A nanobody against a C-type lectin domain

The target is a C-type lectin domain-containing protein from a nematode of the family Panagrolaimidae, and its sequence here may be one domain of the whole: MQGNIVPNKCYKFVKDFQPYMTALKTCKSFHENATLLVIESAFENSEYSQDSDANFNSYWIGLNCINDPYKYTWLDGSPVNYTDWEIGNPNNIYNWYCAYLNTYMSNWWTWDCTVGQMYACQYYLY

The starting binder is a nanobody (VHH) of 113 residues: QVQLVESGGGLVQPGRSLRLSCAASGYIFSYTTMAWYRQAPGKQRELVASIGDEDSTYYADSVKGRFTISRDNGKNTVYLQMNSLKPEDTAVYYCNVPPPEYWGQGTQVTVSS

Folding the sequences together gives this model.
């Protein structure tokens, strides 16, 4: 797990391929307060995308509209003030409710939550 | 402007194998996850398998151990090797890549005695 981008925040790129909900469960197995990565600023977005460990892969992140297809929410309850959607996203026409970070493009996309992808986890040290 | 063309479907007896191909034209999709779905009559389209870069793969439980997804980035092609086919595998099979949302026309797989 890496830190230093946000005070007391650790994060990890997990190269295992899992559906969104399984990825979330796996993050929680690493630490009781862990969840999928939350990105709250352009600085964070740039730092995660440029991290050599990301290796240009795509990762499930903690943003989704599972509970309401018209409202994206962060899993940690943070307000959605910053976004970096690729053109044409978010797209929920086929129930594509889950967001991922494309570290090659440095932006966010939606896809089917049942698709296996790599994922990014986070937790805070208090 | 991306086009996806699925092929390799057919009518086969239970226990036999088929290999599906999905050729993509347009953008090169290095670093993109590609997926196979299927849709049986009267059912919703369901994920079968996905493949990212290199060895990263995921399989639905119903096909794990019988199906193998692979890709050839040089040919912009993803494959689905389907072994030990069962009547429950009867469906139209589609490949999909994310954005923009691209689907092919599908290829019919029918497994019956």
């Amino acid at each position: 797990m890496q830190g230093n981008i946000v005070p007391n925040k650790c994060y990890k790129f997990v190269k295992d391929f899992q559906p969104y909900m399984t990825a979330l469960k796996t993050c929680k197995s690493f630490h009781e307060n862990a969840t999928l990565l939350v990105i709250e600023s352009a600085f964070e977005n740039s730092e995660y995308s440029q991290d050599s460990d990301a290796n240009f892969n795509s990762y499930w992140i903690g943003l989704n509209c599972i509970n309401d297809p018209y409202k994206y929410t962060w899993l940690d309850g943070s307000p959605v003030n910053y976004t970096d959607w690729e053109i044409g996203n978010p797209n929920n026409i086929y129930n594509w409710y889950c967001a991922y970070l494309n570290t090659y493009m440095s932006n966010w996309w939606t896809w089917d939550c049942t698709v296996g992808q790599m994922y990014a986890c986070q937790y805070y040290l208090y | 402007q991306v086009q996806l063309v699925e092929s390799g479907g057919g009518l086969v007896q239970p226990g036999r194998s088929l290999r599906l191909s999905c050729a993509a034209s347009g953008y090169i999709f290095s670093y993109t996850t590609m997926a196979w779905y299927r849709q049986a009559p009267g059912k919703q389209r369901e994920l079968v398998a996905s493949i990212g870069d290199e060895d990263s793969t995921y399989y639905a439980d119903s096909v794990k151990g019988r199906f193998t997804i692979s890709r050839d980035n040089g040919k912009n092609t993803v494959y689905l090797q389907m072994n030990s086919l069962k009547p429950e595998d009867t469906a139209v099979y589609y490949c999909n890549v994310p954005p923009p949302e691209y689907w092919g026309q599908g290829t019919q797989v029918t497994v019956s005695s």

Residues are numbered sequentially along each chain, not by an antibody scheme. All structures and outcomes described here come from computation, and none has been measured.

The site is rich in aromatic side chains. Target W109 and W111 lie on a strand, with loops nearby presenting F17, Y94, W96 and Y104. In the starting complex, binder T33, A35, N96 and P98 gather around target W111, while CDR2 covers target F17. The framework also takes part: binder Y37 hydrogen-bonds to target D112, and binder L47 rests on target V115. Each variant is made from the best design so far, called the parent, and is compared with it.

The first variant is Y31I+P98L. In the parent, Y31 of CDR1 lies against target F56 and Y104, and P98 of CDR3 against target W111. Predicted binding is much weaker, and the nanobody can no longer be placed reliably on the target. Losing either the aromatic ring or the proline's restraint on the loop could be responsible.

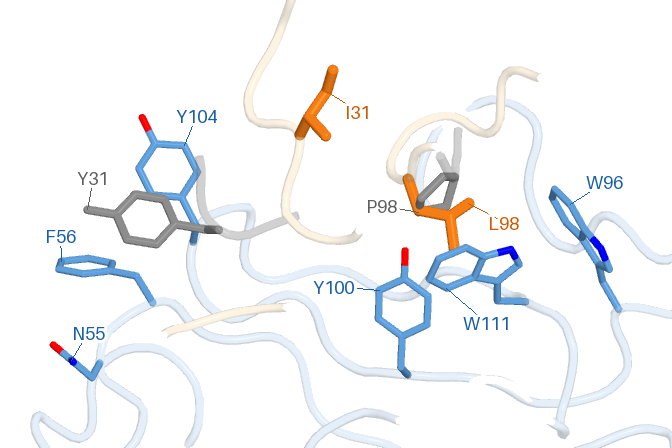
Y31I+P98L is laid onto the parent's pose near target F56, Y104 and W111, with old side chains in gray, new ones in orange and target residues in blue. Only one of the repeated predictions is pictured each time, with dashes for its possible hydrogen bonds; the text counts only contacts that most of the models share.

T33F+I51L changes a CDR1 threonine that contacts target F17, W111 and Q117, with a hydrogen bond to Q117, and a CDR2 isoleucine that only grazes target F17. The pair weakens predicted binding greatly and leaves no dependable complex. A phenyl ring may be too large for the space between the target's aromatics, although the swap at 51 could also contribute.

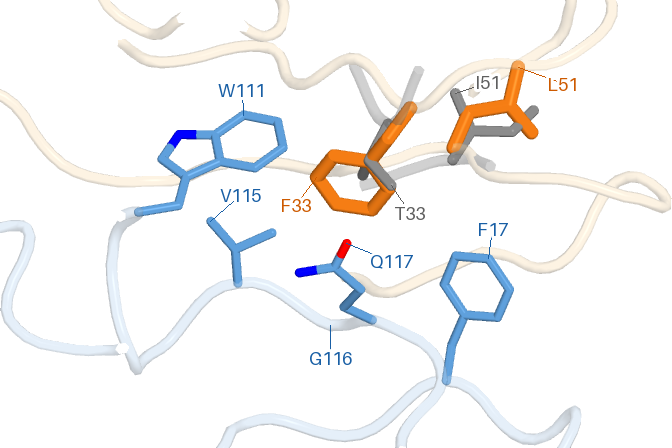
T33F+I51L is shown with target F17, W111 and Q117.

G52N adds a side chain to a CDR2 glycine that just brushes target F17. Predicted binding falls steeply, and no clear binding mode emerges. The position may have little spare room, or the loop may need a backbone shape that glycine adopts most easily.

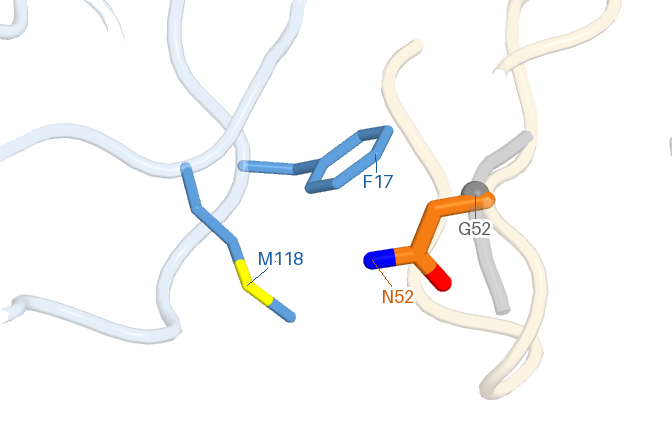
G52N is overlaid on the parent's pose beside target F17 and M118.

In G52V+E101F, the same glycine changes together with E101 of CDR3, which lies along target Y94 and W96. This variant is predicted to bind far more weakly, with its placement uncertain. The result fits a need for glycine at 52, so it says little about phenylalanine at 101.

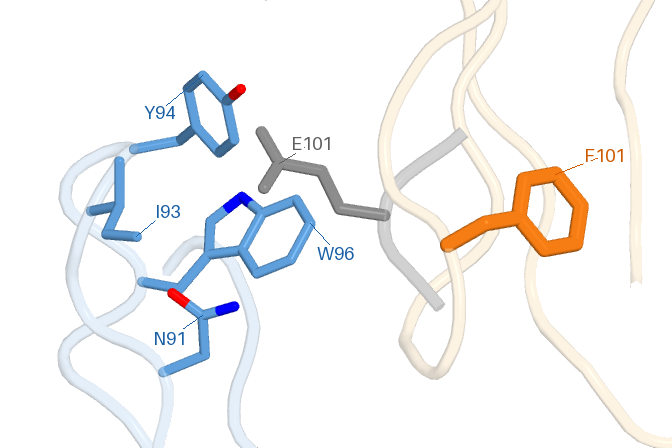
E101F is shown among target N91, Y94 and W96.

P98Q replaces the CDR3 proline that rests on target W111. Predicted binding is stronger, and this variant becomes the parent. Q98 keeps the contact with W111 and also reaches target Y100, lying against it and forming a hydrogen bond. Glutamine plausibly suits this spot because its methylene groups can cover aromatic surface while its amide pairs with a polar group.

The neighbors adjust as well. Binder P99 gains contact with target Y100 and N102, and binder Y31 exchanges target F56 for M105. Binder E101 loses its contact with target Y94, while binder T33 stops packing against target Q117 but keeps the hydrogen bond. The benefit may therefore come partly from how the loops settle.

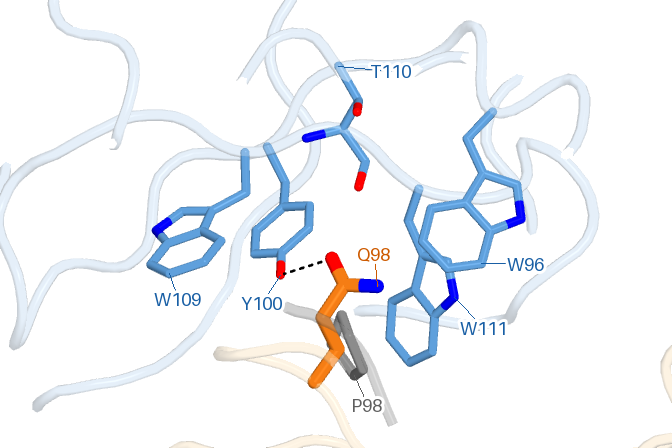
P98Q is shown with target Y100, W109, T110 and W111.

I51L+S56E alters two CDR2 residues at target F17, which I51 touches lightly and S56 more fully. Against the new parent, predicted binding is much weaker, and there is no trustworthy pose to inspect. A negative charge near target D16 might be unfavorable, but I51L has now appeared in two poor variants and cannot be excluded as the cause.

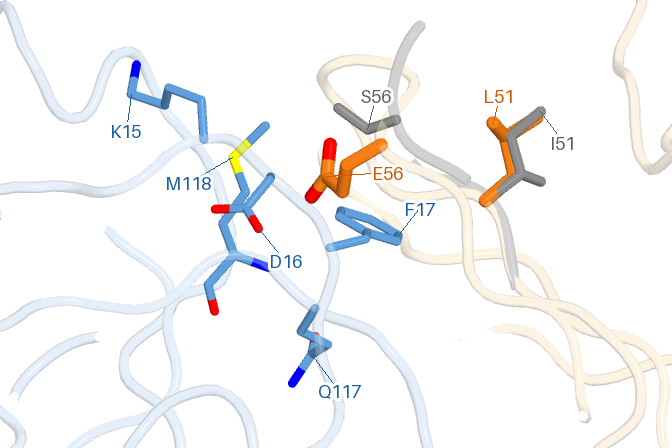
I51L+S56E is superimposed on the parent's pose near target K15, D16 and F17.

G52L+P99I combines a swap of the glycine beside target F17 with one at P99, which sits against target Y100, N102, M105 and W109. A large loss of predicted binding follows, with no settled docking. Every replacement of G52 so far has fared badly, though removing a well-surrounded proline could carry its own cost.

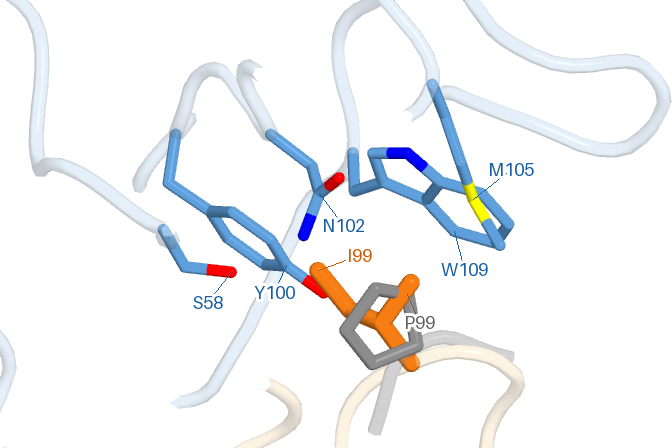
P99I is laid onto the parent's pose among target Y100, N102, M105 and W109.

S56T adds a methyl group to the CDR2 serine that leans on target F17. Small as the change is, predicted binding becomes far weaker and the complex is poorly defined. Threonine keeps the hydroxyl but branches at the beta carbon, which suggests that bulk next to the backbone is unwelcome here.

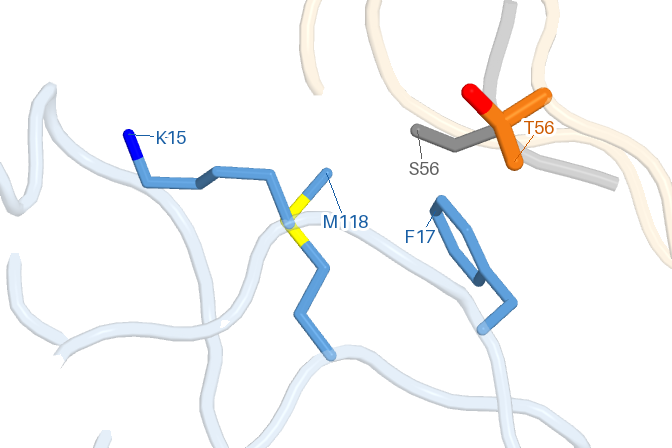
S56T is shown beside target K15, F17 and M118.

P100A+E101S trims adjacent CDR3 residues, of which P100 contacts target W109 and E101 contacts target W96. The variant has much weaker predicted binding and no reliable pose. Smaller side chains would cover less of the tryptophans, and alanine would loosen the loop, but these effects cannot be separated.

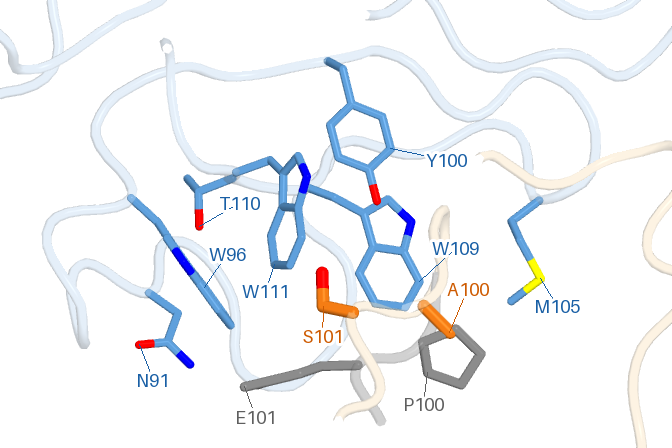
P100A+E101S is shown with target N91, W96 and W109.

Y31F+I51Q removes the hydroxyl from the tyrosine lying on target Y104 and M105, and puts a polar residue in place of the isoleucine at the edge of target F17. Predicted binding drops sharply. Neither new residue keeps a consistent hold on the target. Binder T33 also loses its hydrogen bond to target Q117, and binder P99 its contact with target M105. Position 51 usually faces into a nanobody's fold, so glutamine may disturb the support for the loops, though the missing hydroxyl may matter too.

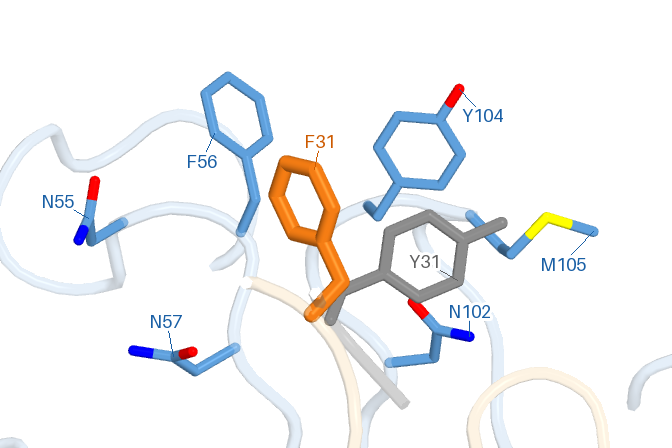
Y31F is shown near target N102, Y104 and M105.

S30Y+Y58T adds a tyrosine to CDR1 and removes one from CDR2. Binder S30 makes only glancing contact with target N57, whereas Y58 spreads over target F17, P19 and G116. Predicted binding is far weaker, and the nanobody adopts a different pose, in which Y30 skims target F17 and T58 has no lasting partner. The ring of Y58 may well help to fix the original orientation, although its loss is not tested alone.

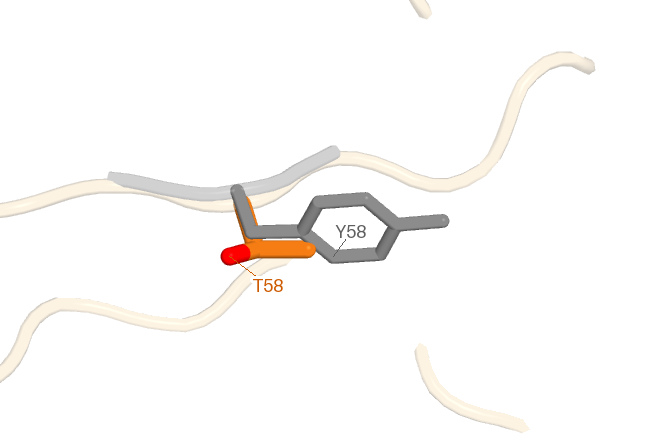
Y58T is shown with the parent laid onto the variant's pose, with no target residue close enough to be drawn.

D53W+P100D changes a CDR2 aspartate that has no regular contact with the target and the CDR3 proline on target W109. The outcome is much weaker predicted binding, without a credible arrangement of the two proteins. Aspartate is probably a poor substitute for proline against an indole ring, and the large tryptophan might separately distort CDR2.

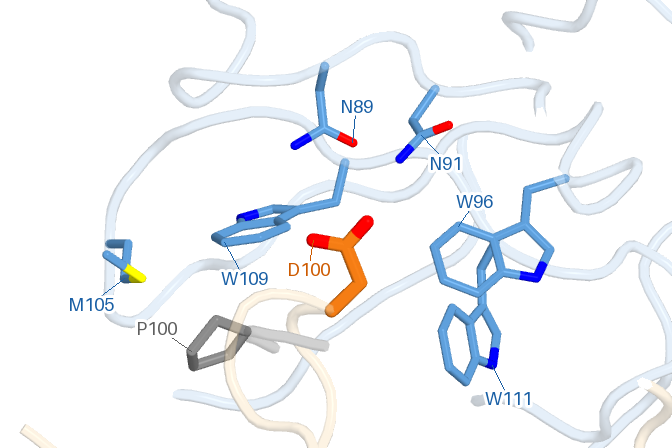
P100D is shown with target W96, M105 and W109.

P100T changes that same proline on target W109 by itself. Predicted binding again weakens greatly, and the binder's position is unresolved. Replacing P100 can thus do the damage alone. Together with the alanine and aspartate variants, this suggests that its ring both shapes CDR3 and offers a nonpolar surface to the tryptophan.

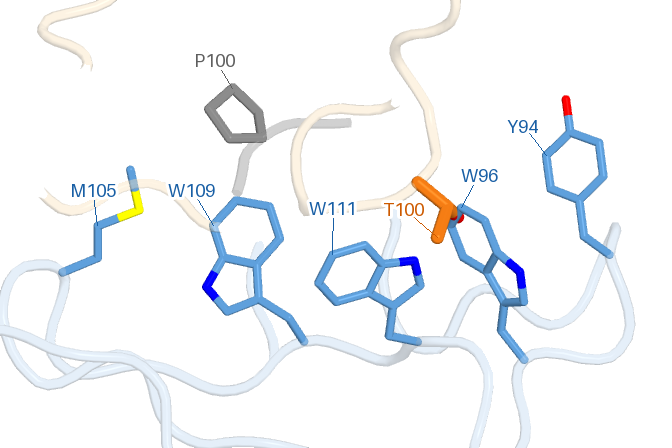
P100T is overlaid on the parent's pose near target W96, M105 and W109.

T33V+S56N acts on two neighbors of target F17. Binder T33 contacts F17 and W111 and hydrogen-bonds to target Q117, while binder S56 contacts F17. The pair strengthens predicted binding and is carried forward with P98Q as the new parent. V33 keeps the aromatic contacts but gives up the hydrogen bond. N56 stays against F17 and adds a hydrogen bond to the backbone of target K15. Farther away, binder E101 regains contact with target Y94 and hydrogen-bonds to it.

Valine has nearly the shape of threonine and may suit the aromatic surroundings, while asparagine reaches farther than serine without branching at the beta carbon. Either swap, or both, could account for the gain.

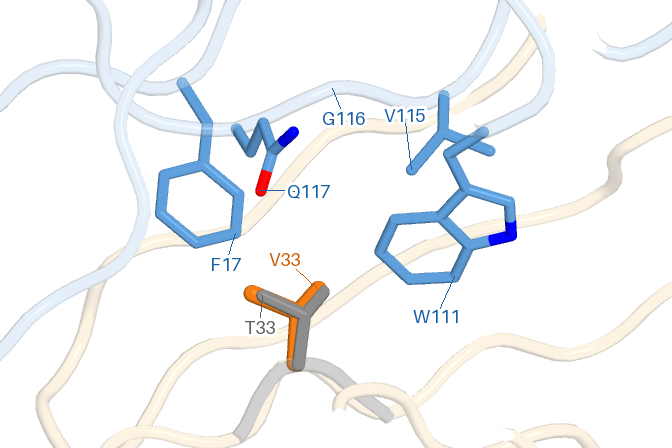
T33V is shown with target F17, W111 and Q117.

Y31F+N56T alters the tyrosine on target Y104 and M105 and the asparagine that now links target F17 and the K15 backbone. Predicted binding is much weaker than the parent's, and no pose can be assigned with confidence. Threonine at 56 has already proved costly alone and is a likely cause, which leaves the role of the Y31 hydroxyl open.

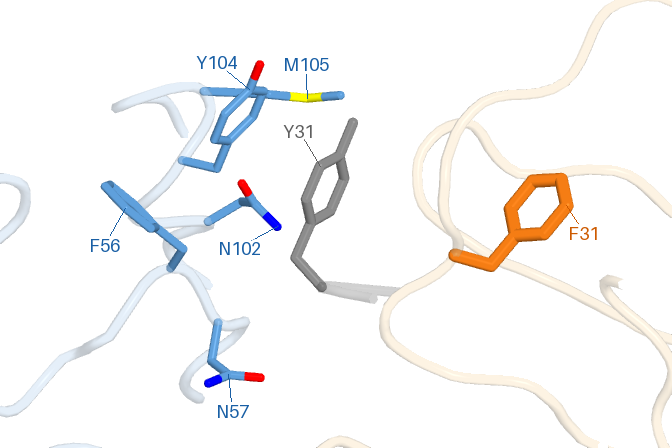
Y31F is superimposed on the parent's pose beside target N102, Y104 and M105.

S50Y replaces a CDR2 serine that hydrogen-bonds to the backbone of target G116. The swap brings a steep decline in predicted binding and no well-defined complex. A serine must lie close to the target's main chain to make that bond, so there is probably too little room for a tyrosine ring.

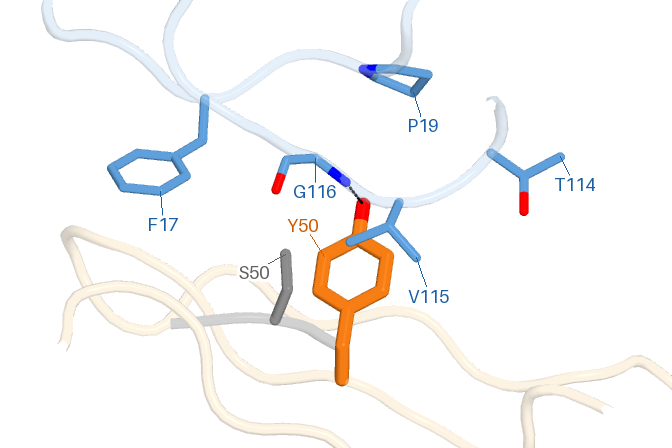
S50Y is shown near target F17, V115 and G116.

Y31I+V33T replaces the tyrosine on target Y104 and M105 and returns the valine on target F17 and W111 to threonine. Predicted binding is weaker, though the loss is not as severe as in the other rejected variants. T33 keeps the aromatic contacts and recovers the hydrogen bond to target Q117, but I31 finds no stable partner. Binder F29 and S30 take up contact with target Y104, and the S30 backbone hydrogen-bonds to target N102. Meanwhile, binder Q98 loses a hydrogen bond that it makes in the parent to the backbone of target T110, and binder P99 leaves target M105. CDR1 seems to compensate partly for the missing ring, at some expense to CDR3.

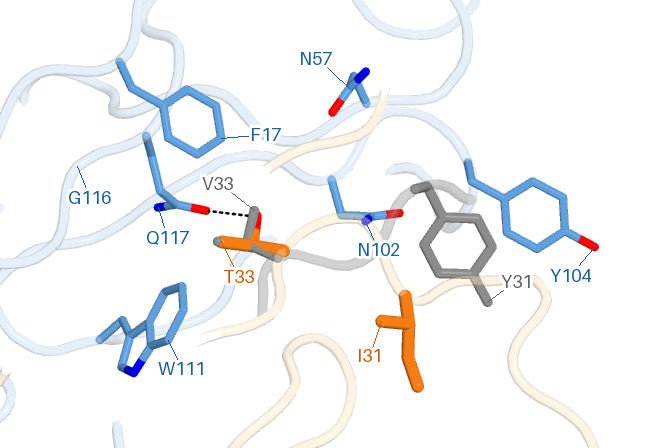
Y31I+V33T is shown with target F17, Y104, W111 and Q117.

Y31L+N56I puts aliphatic residues in place of the tyrosine at target Y104 and M105 and the asparagine at target K15 and F17. This design is predicted to bind far more weakly, and its docking is indeterminate. Isoleucine is beta-branched like threonine and cannot form a side-chain hydrogen bond, while leucine lacks the tyrosine's flat ring, so both swaps may contribute.

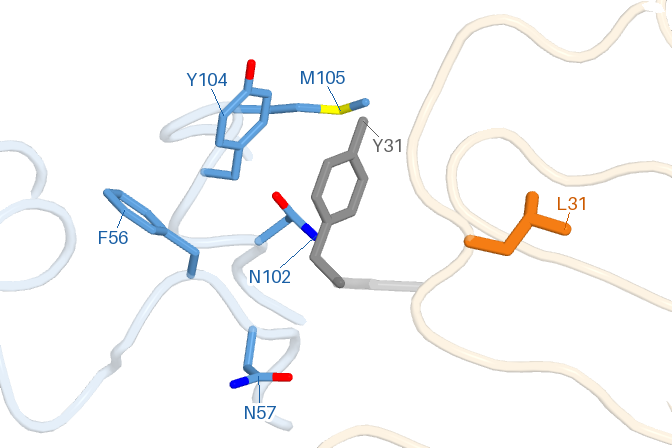
Y31L is laid onto the parent's pose near target F56, Y104 and M105.

Q98F replaces the glutamine that lies against target Y100 and W111 and hydrogen-bonds to Y100 and the T110 backbone. Predicted binding is much weaker, with no convincing pose. Despite its aromatic neighbors, this position appears to favor a slim side chain with a polar tip, a reading that also fits the earlier variant containing leucine there.

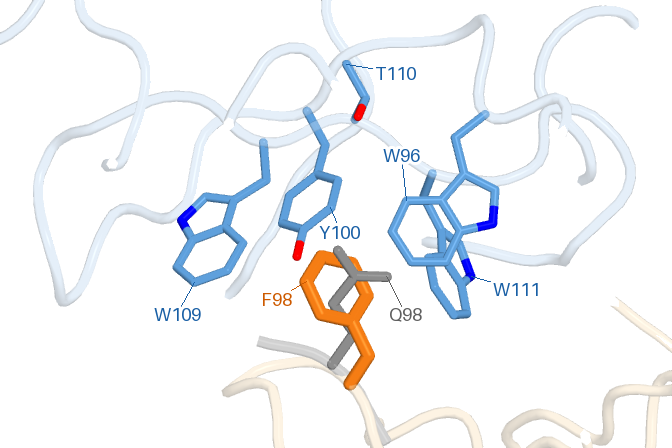
Q98F is shown among target Y100, W109, T110 and W111.

The best design is T33V+S56N+P98Q. Its predicted binding is much stronger than that of the starting nanobody, and its interface is modelled with confidence. Its sequence is: QVQLVESGGGLVQPGRSLRLSCAASGYIFSYTVMAWYRQAPGKQRELVASIGDEDNTYYADSVKGRFTISRDNGKNTVYLQMNSLKPEDTAVYYCNVQPPEYWGQGTQVTVSS

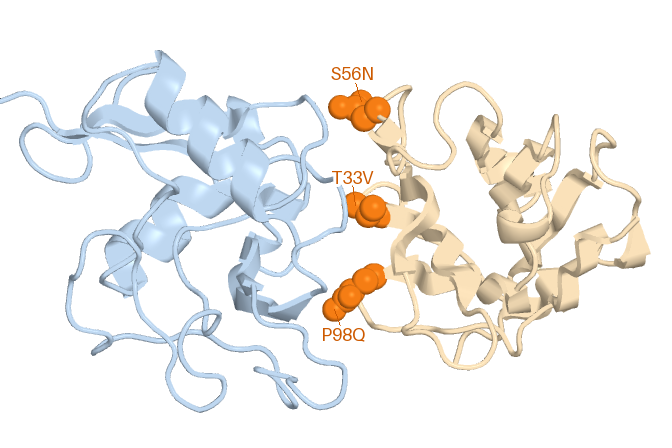
The whole final complex is shown with the target in pale blue, the binder in pale orange and the side chains that differ from the start as orange spheres.

The predictions favor a binder that covers this target's aromatic rings with compact side chains and forms hydrogen bonds around their edges. In CDR3, that means glutamine at 98, reaching target Y100, T110 and W111, followed by prolines at 99 and 100 against target W109. Single swaps support Q98 and P100 directly. The case for P99 rests on a paired swap, as does that for E101, which in the final design lies on target Y94 and W96 and hydrogen-bonds to N91 and Y94.

Around target F17, the favored combination is valine at binder position 33 and asparagine at 56, with a small serine at 50, glycine at 52 and tyrosine at 58. N56 and S50 both bond to the target's backbone. Tyrosine at 31 covers target Y104 and M105, and no variant that replaces it or binder I51 is predicted to bind as well as its parent, although neither is changed alone. Binder Y37, L47, N96 and W103 complete the interface and remain untested.

The predictions argue against large rings at 50 and 98, and probably at 33, against a side chain at 52, against beta branching at 56, and against giving up the proline at 100. Although the site is aromatic, no variant that adds a ring strengthens predicted binding. The gains come with modestly sized side chains that preserve the packing on target F17 and W111 while adding polar contacts nearby.